The surface this nanobody covers is part strand and part helix: a run of strand residues with exposed backbone, a greasy patch beside it, and a helical stretch rich in lysine and histidine. It belongs to an antibiotic biosynthesis monooxygenase from Arcobacteraceae.

Target sequence: MHIVLRKFKVEKGFLKKLSEKFLNDSDIQKADGFIKMEFFSNEKKVDFDTGILKIYWESKDSFSKWKKSPDHVEGHKDNKGLPKEVVDITIESYEFVAERIKG

Starting nanobody: QVQLVESGGGLVQPGGRLRLSCAASGFVRLIGEMQWYRQSPGTERELVAAIILSIGDTDYGDSVKGRFTISRDNAKTTVYLEMNSLKPEDTATYYCSADTSFVYYWGRGTQVTVSS

Structure prediction before any mutation:
Amino acid sequence: MHIVLRKFKVEKGFLKKLSEKFLNDSDIQKADGFIKMEFFSNEKKVDFDTGILKIYWESKDSFSKWKKSPDHVEGHKDNKGLPKEVVDITIESYEFVAERIKG
Amino acid sequence: QVQLVESGGGLVQPGGRLRLSCAASGFVRLIGEMQWYRQSPGTERELVAAIILSIGDTDYGDSVKGRFTISRDNAKTTVYLEMNSLKPEDTATYYCSADTSFVYYWGRGTQVTVSS
């Protein structure tokens, strides 16, 4: 299971709009090998809010196939701007190793 | 805004090599991943190579794997495509793109022609 994190630093108060934008995307939820996406927030800093979009893929190959797909490429063709409230974006990727769940 | 400028395209013989560059400017702190795509007339754009700027993870199209290498500079504002063992089927317009999570930005492209 392959995990992609998109980490956002944004102006105070913007995370609600940001999470709504990503969680309303219908194209990615239909992609082969997409499992789920989750959004996390940390609003404790005075200057910025931090958000993390966590996307779960069955495999790195599933994620690679989505990036190569015509639907992904066409979906990005017509977008025209960046929200002014977004200050920094970092992408990281991980392989899932283990979990522990309450018994 | 993000602006992308490609360079390094040209005419090369089969078996030859080229190095493409793509320089990003503007809101570069918002770029998470950069890519090279290519397109021949009458075809769809296809992914050639991608790199996640923060961690250096790469991905390649099946037809170029082992022949092409994507890399980035230390400032993470320029990416390169080292193209080796070029074939006539590599002839295309090569586009640089930048993923900012909201929009993809695209360069104007640079032509690569591999003459048989």

Every structure and binding effect here comes from computer prediction, not from a laboratory test. Numbering runs sequentially along each chain, without an antibody scheme. Each candidate is built on the best design so far, the incumbent, and compared with it. Replacements are always in the binder.

The first candidate puts glutamine in place of Ile52, in CDR2. In a word, the prediction is better. Isoleucine only rests against the target's Ile91. Glutamine keeps that contact, reaches Glu92, and hydrogen bonds to Ser93, including its backbone. An amide seems well suited to this polar stretch of strand, and the candidate becomes the incumbent.

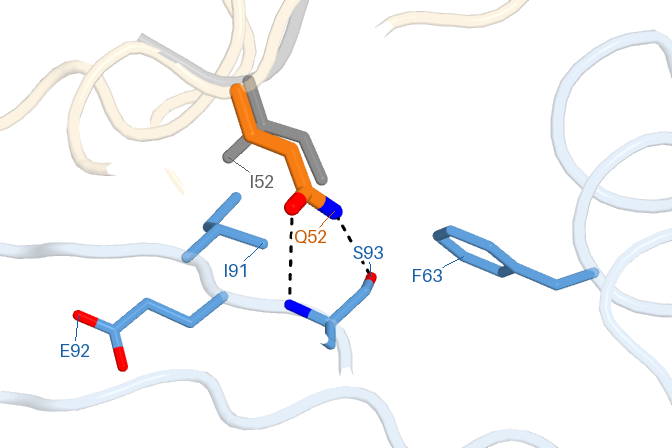
Glutamine in place of Ile52 near the target's Ile91, Glu92 and Ser93, with the old side chain gray, the new one orange and target residues blue. These views use one predicted model apiece and draw its polar contacts as dashes; a bond that most other predictions lack is treated as absent in the text.

Next is alanine in place of Leu30, in CDR1. The modeled complex suggests essentially unchanged binding. Alanine holds on to the target's Leu82 and Ile89 but gives up Val86, Val87 and Asp88. The binder's Phe27 picks up both valines, which may compensate. The incumbent stays.

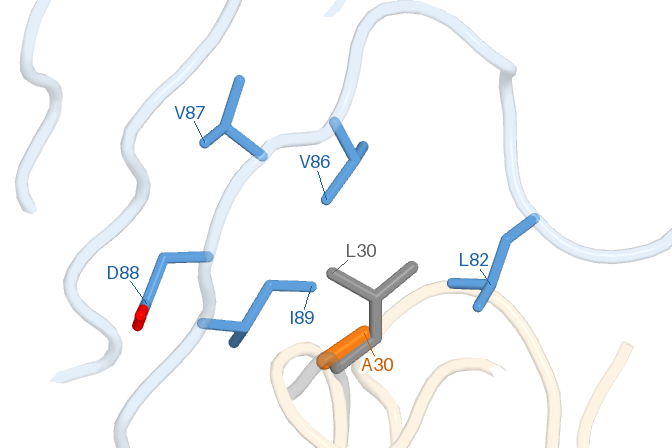
Alanine in place of Leu30, with the target's Leu82, Val86, Val87 and Ile89.

With valine in place of Arg29 and threonine in place of Gln52, the computed outcome is strongly negative for binding. Arg29 has a salt bridge to the target's Asp88 and a backbone hydrogen bond to Ile89; valine merely grazes them. Threonine, shorter than glutamine, loses the bonds to Ser93. Either loss could be responsible.

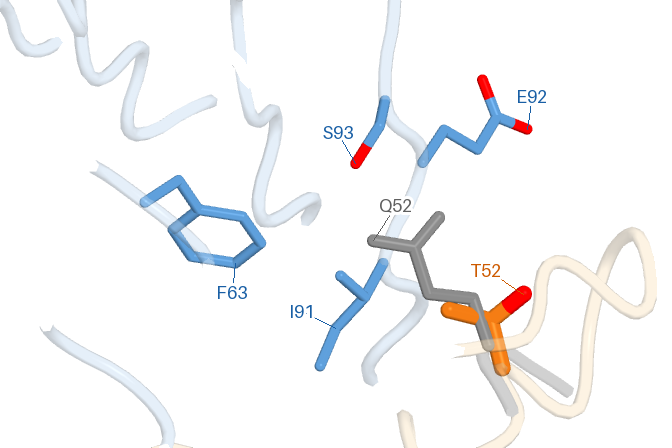
Threonine in place of Gln52, with the target's Ile91, Glu92 and Ser93.

If I had to sum up the prediction for aspartate in place of Ile55, it'd be neutral. Both residues lie against the target's Glu92. Aspartate adds a hydrogen bond to the Ser93 backbone, but the binder's Gln52 loses its own bond to that backbone. It looks like an even trade, and it is not kept.

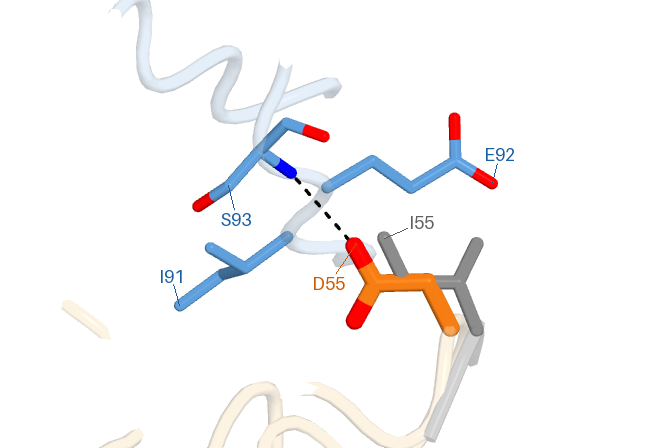
Aspartate in place of Ile55, with the target's Glu92 and Ser93.

Modeling suggests that alanine in place of Val103, in CDR3, leaves binding about where it is. Valine only brushes the target's Asn79 and Leu82, and alanine only brushes His76 and Asp78, so there is apparently little to lose. The incumbent stands.

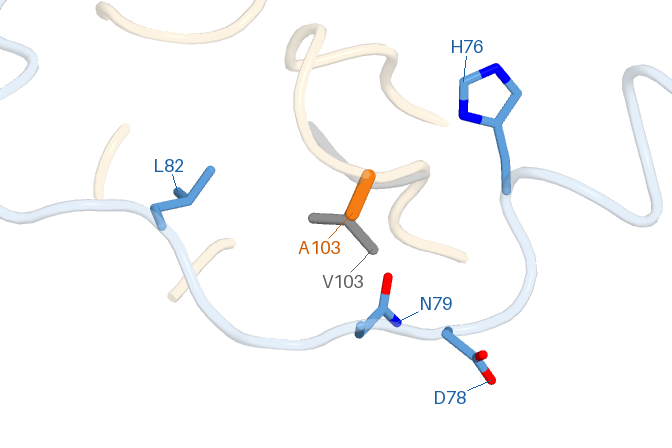
Alanine in place of Val103, with the target's His76, Asp78, Asn79 and Leu82.

Arginine in place of Leu30, together with isoleucine in place of Gln52, computes as negative for binding. Arginine retains much of leucine's packing and hydrogen bonds to the backbone of the target's Val86. Isoleucine again touches only Ile91. Since this undoes the earlier gain at position 52, that reversal is the likelier cause.

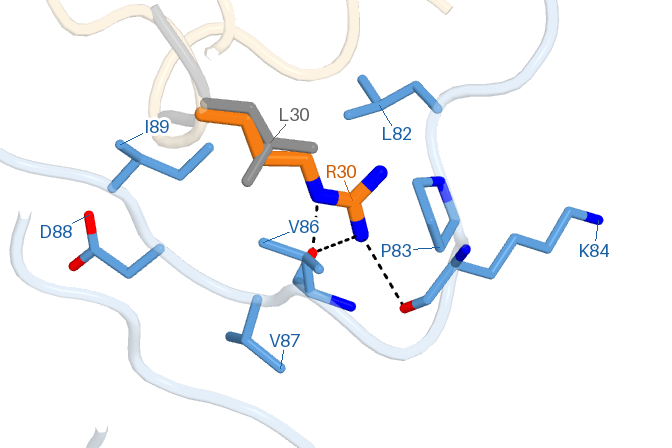
Arginine in place of Leu30, with the target's Leu82, Val86 and Ile89.

For asparagine in place of Gly32 and leucine in place of Tyr104, the predicted verdict is much worse. No reliable complex emerges, so only the old contacts offer clues. Gly32 sits just off the target's Ile89 and Ile91, where a side chain might not fit. Tyr104 packs against His72 and makes a hydrogen bond to it that leucine's side chain cannot.

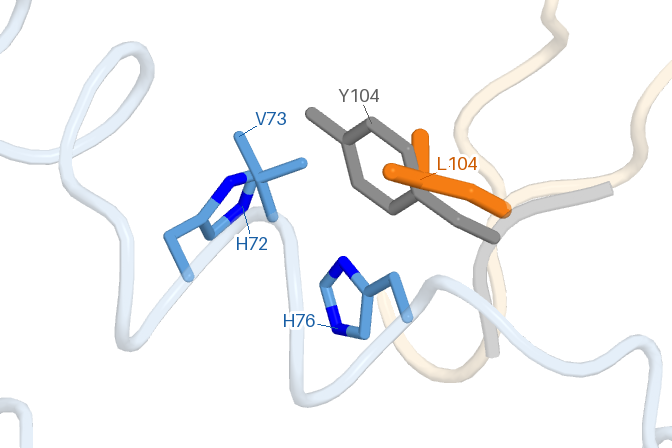
Leucine in place of Tyr104, with the target's His72, Val73 and His76.

Another candidate has glutamate in place of Gly32, threonine in place of Ser54 and arginine in place of Tyr104. The model suggests far looser binding and cannot place the nanobody with confidence. Glutamate brings charge toward the target's isoleucines, arginine removes the ring beside His72, and threonine may disturb serine's hydrogen bond to Glu92. Their effects cannot be separated.

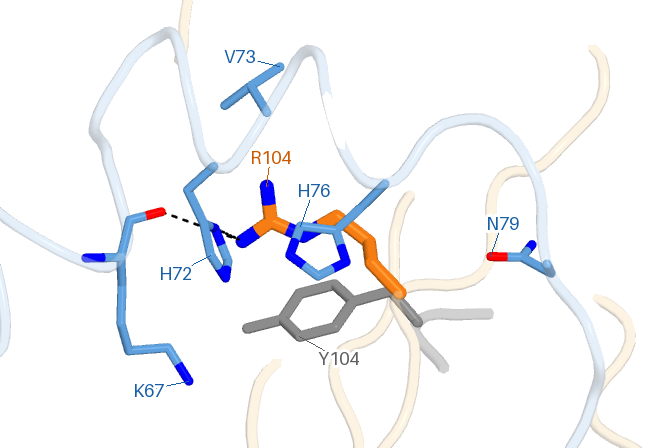
Arginine in place of Tyr104, with the target's Lys67, His72 and His76.

Combining arginine in place of Leu30, leucine in place of Gln52 and alanine in place of Val103 gives a negative computed outcome. Arginine again bonds to the backbone of the target's Val86, and alanine makes little contact. Leucine covers Ile91 and Glu92 as glutamine does, but offers Ser93 no hydrogen bond. That hints that packing alone is insufficient here, though Arg30 could share the blame.

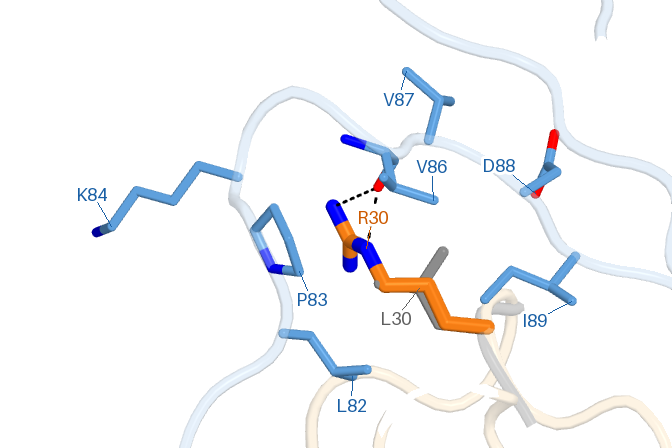
Arginine in place of Leu30, with the target's Leu82, Val86 and Ile89.

Now take alanine in place of Ser54, aspartate in place of Ile55 and alanine in place of Val103. The one-word forecast is better. Ala54 rests on the target's Glu92, giving up serine's hydrogen bond to it and its contact with Thr90. Asp55 takes over from Gln52 in bonding to the Ser93 backbone, and Ala103 has no lasting contact. The latter two were each neutral alone, so the gain may come from Ala54 or from the combination; the contacts don't clearly explain it. All three carry into the new incumbent.

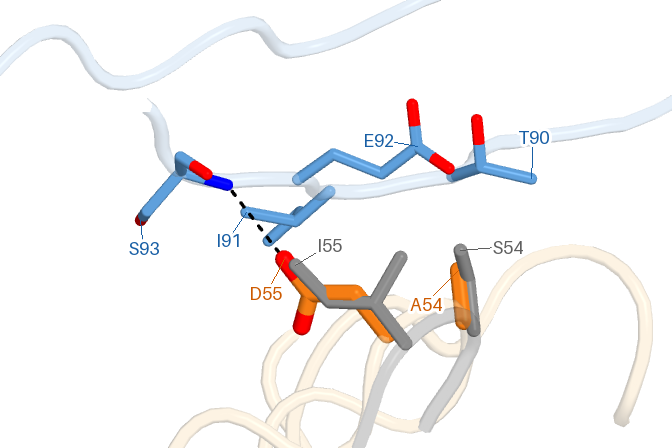
Alanine in place of Ser54 and aspartate in place of Ile55, with the target's Thr90, Glu92 and Ser93.

The modeled complex suggests that tryptophan in place of Leu30, with aspartate in place of Thr100, loosens binding greatly. No trustworthy arrangement is found. Both original residues lean on the target's Leu82, where a large ring may crowd and a carboxylate would lie against a greasy side chain.

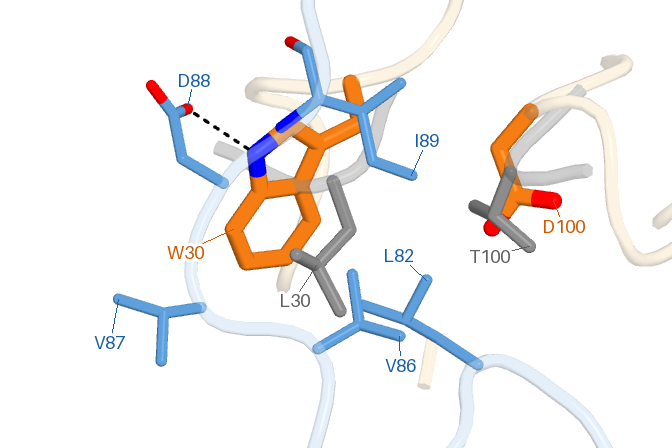
Tryptophan in place of Leu30 and aspartate in place of Thr100, with the target's Leu82, Val86 and Ile89.

Tryptophan in place of Glu33 and threonine in place of Asp57 compute as strongly negative, with no dependable binding position. In the incumbent, Glu33 forms a salt bridge with the target's Lys67, and Asp57 with Lys60. Removing both charges plausibly costs the grip on these helical lysines, though tryptophan's bulk may also matter.

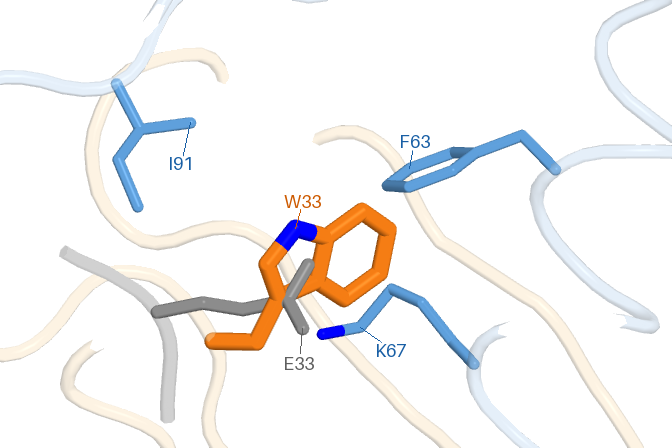
Tryptophan in place of Glu33, with the target's Phe63, Lys67 and Ile91.

Summed up, the prediction for tryptophan in place of Ser101 and leucine in place of Tyr105 is far worse, and the docking is uncertain. Ser101 hydrogen bonds to the target's Arg6 while tucked against Phe8 and Phe22, a space probably too tight for tryptophan. Tyr105's packing against Leu82 may suffer too.

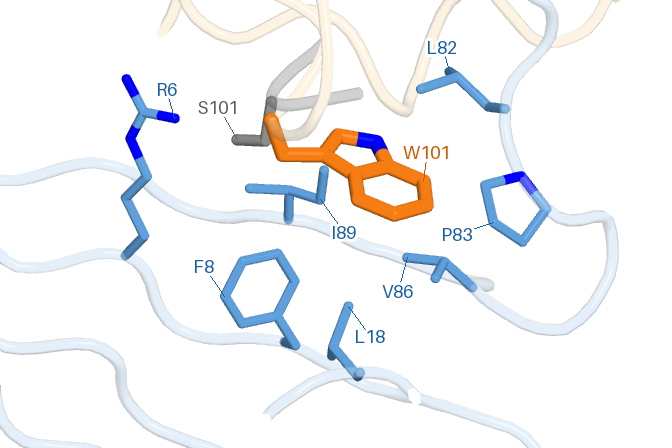
Tryptophan in place of Ser101, with the target's Arg6, Phe8 and Leu18.

With alanine in place of Leu30 and isoleucine in place of Gln35, the model suggests tighter binding. Alanine again keeps the target's Leu82 and Ile89, while neither residue at 35 touches the target consistently. In CDR3, Tyr104 gains a hydrogen bond to His76, and Tyr105 trades packing on Leu82 for a bond to its backbone. Ala30 was neutral in an earlier incumbent, so Ile35 may be acting indirectly on the loop, but it is never tested alone. Both carry forward.

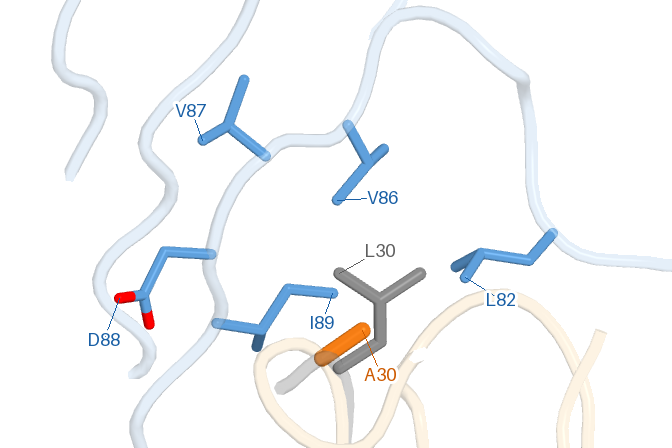
Alanine in place of Leu30, with the target's Leu82, Val86 and Ile89.

Isoleucine in place of Gly32, isoleucine in place of Tyr104 and arginine in place of Tyr105 give a sharply negative computed result, without a credible complex. The candidate adds bulk beside the target's Ile89 and Ile91 and removes the tyrosines that engage His76 and Leu82. Any of these could be the problem.

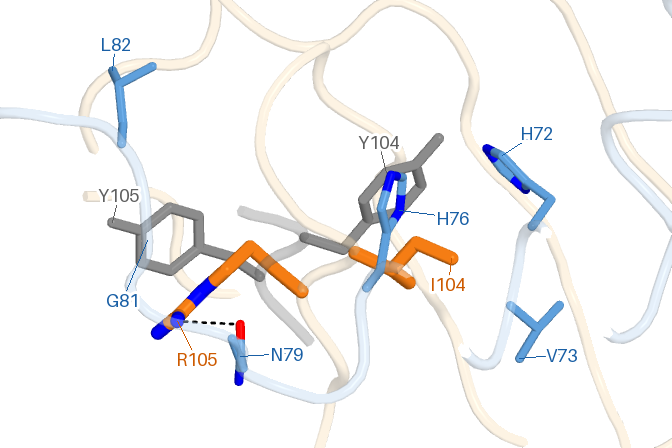
Isoleucine in place of Tyr104 and arginine in place of Tyr105, with the target's His72, His76 and Leu82.

If I had to give glutamine in place of Tyr104 one word, it'd be worse, as predicted binding goes. Tyrosine packs against the target's His76 and hydrogen bonds to it; glutamine only skims Asn79. The binder's Tyr37 and Trp106 lose His76 as well. This lone replacement suggests that polarity is not enough, and that the ring helps hold the neighboring contacts together.

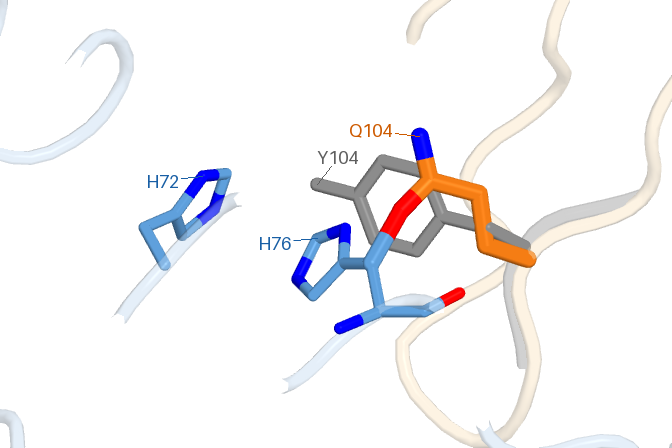
Glutamine in place of Tyr104, with the target's His72 and His76.

The best design overall is therefore the incumbent carrying Ala30, Ile35, Gln52, Ala54, Asp55 and Ala103. It is predicted to bind far better than the start, with a confidently modeled interface.

Final nanobody: QVQLVESGGGLVQPGGRLRLSCAASGFVRAIGEMIWYRQSPGTERELVAAIQLADGDTDYGDSVKGRFTISRDNAKTTVYLEMNSLKPEDTATYYCSADTSFAYYWGRGTQVTVSS

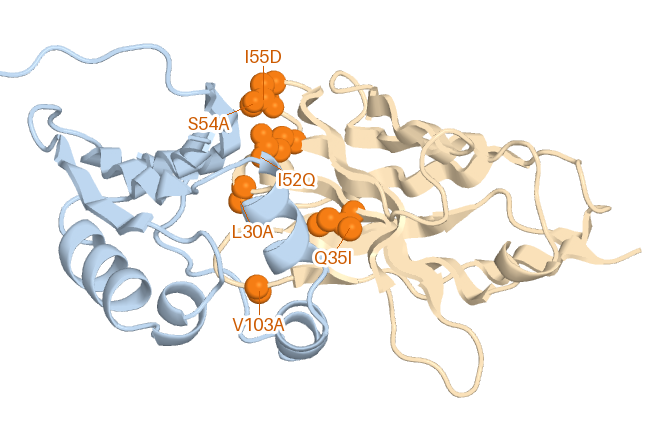
The whole final complex, with the target pale blue, the binder pale orange and side chains that differ from the start as orange spheres.

So what does this target want? Along its strand, the predictions favor polar partners: glutamine at binder position 52 for the target's Ser93, and arginine at 29 for Asp88. They favor tyrosine at 104 against the target's histidines. Acidic residues at 33, 57 and 59 meet the target's helical lysines. In the greasy patch around the target's Phe8, Leu18 and Leu82, the binder's Phe102 packs widely, while Ser101 and Asp99 engage Arg6, though positions 59, 99 and 102 are never varied. Alanine suffices at 30, 54 and 103.

The predictions disfavor losing the tyrosine at 104 or the amide at 52. They also argue against adding a side chain at Gly32, putting tryptophan at 30, 33 or 101, and stripping the salt bridges, although those warnings all come from replacements made in combination.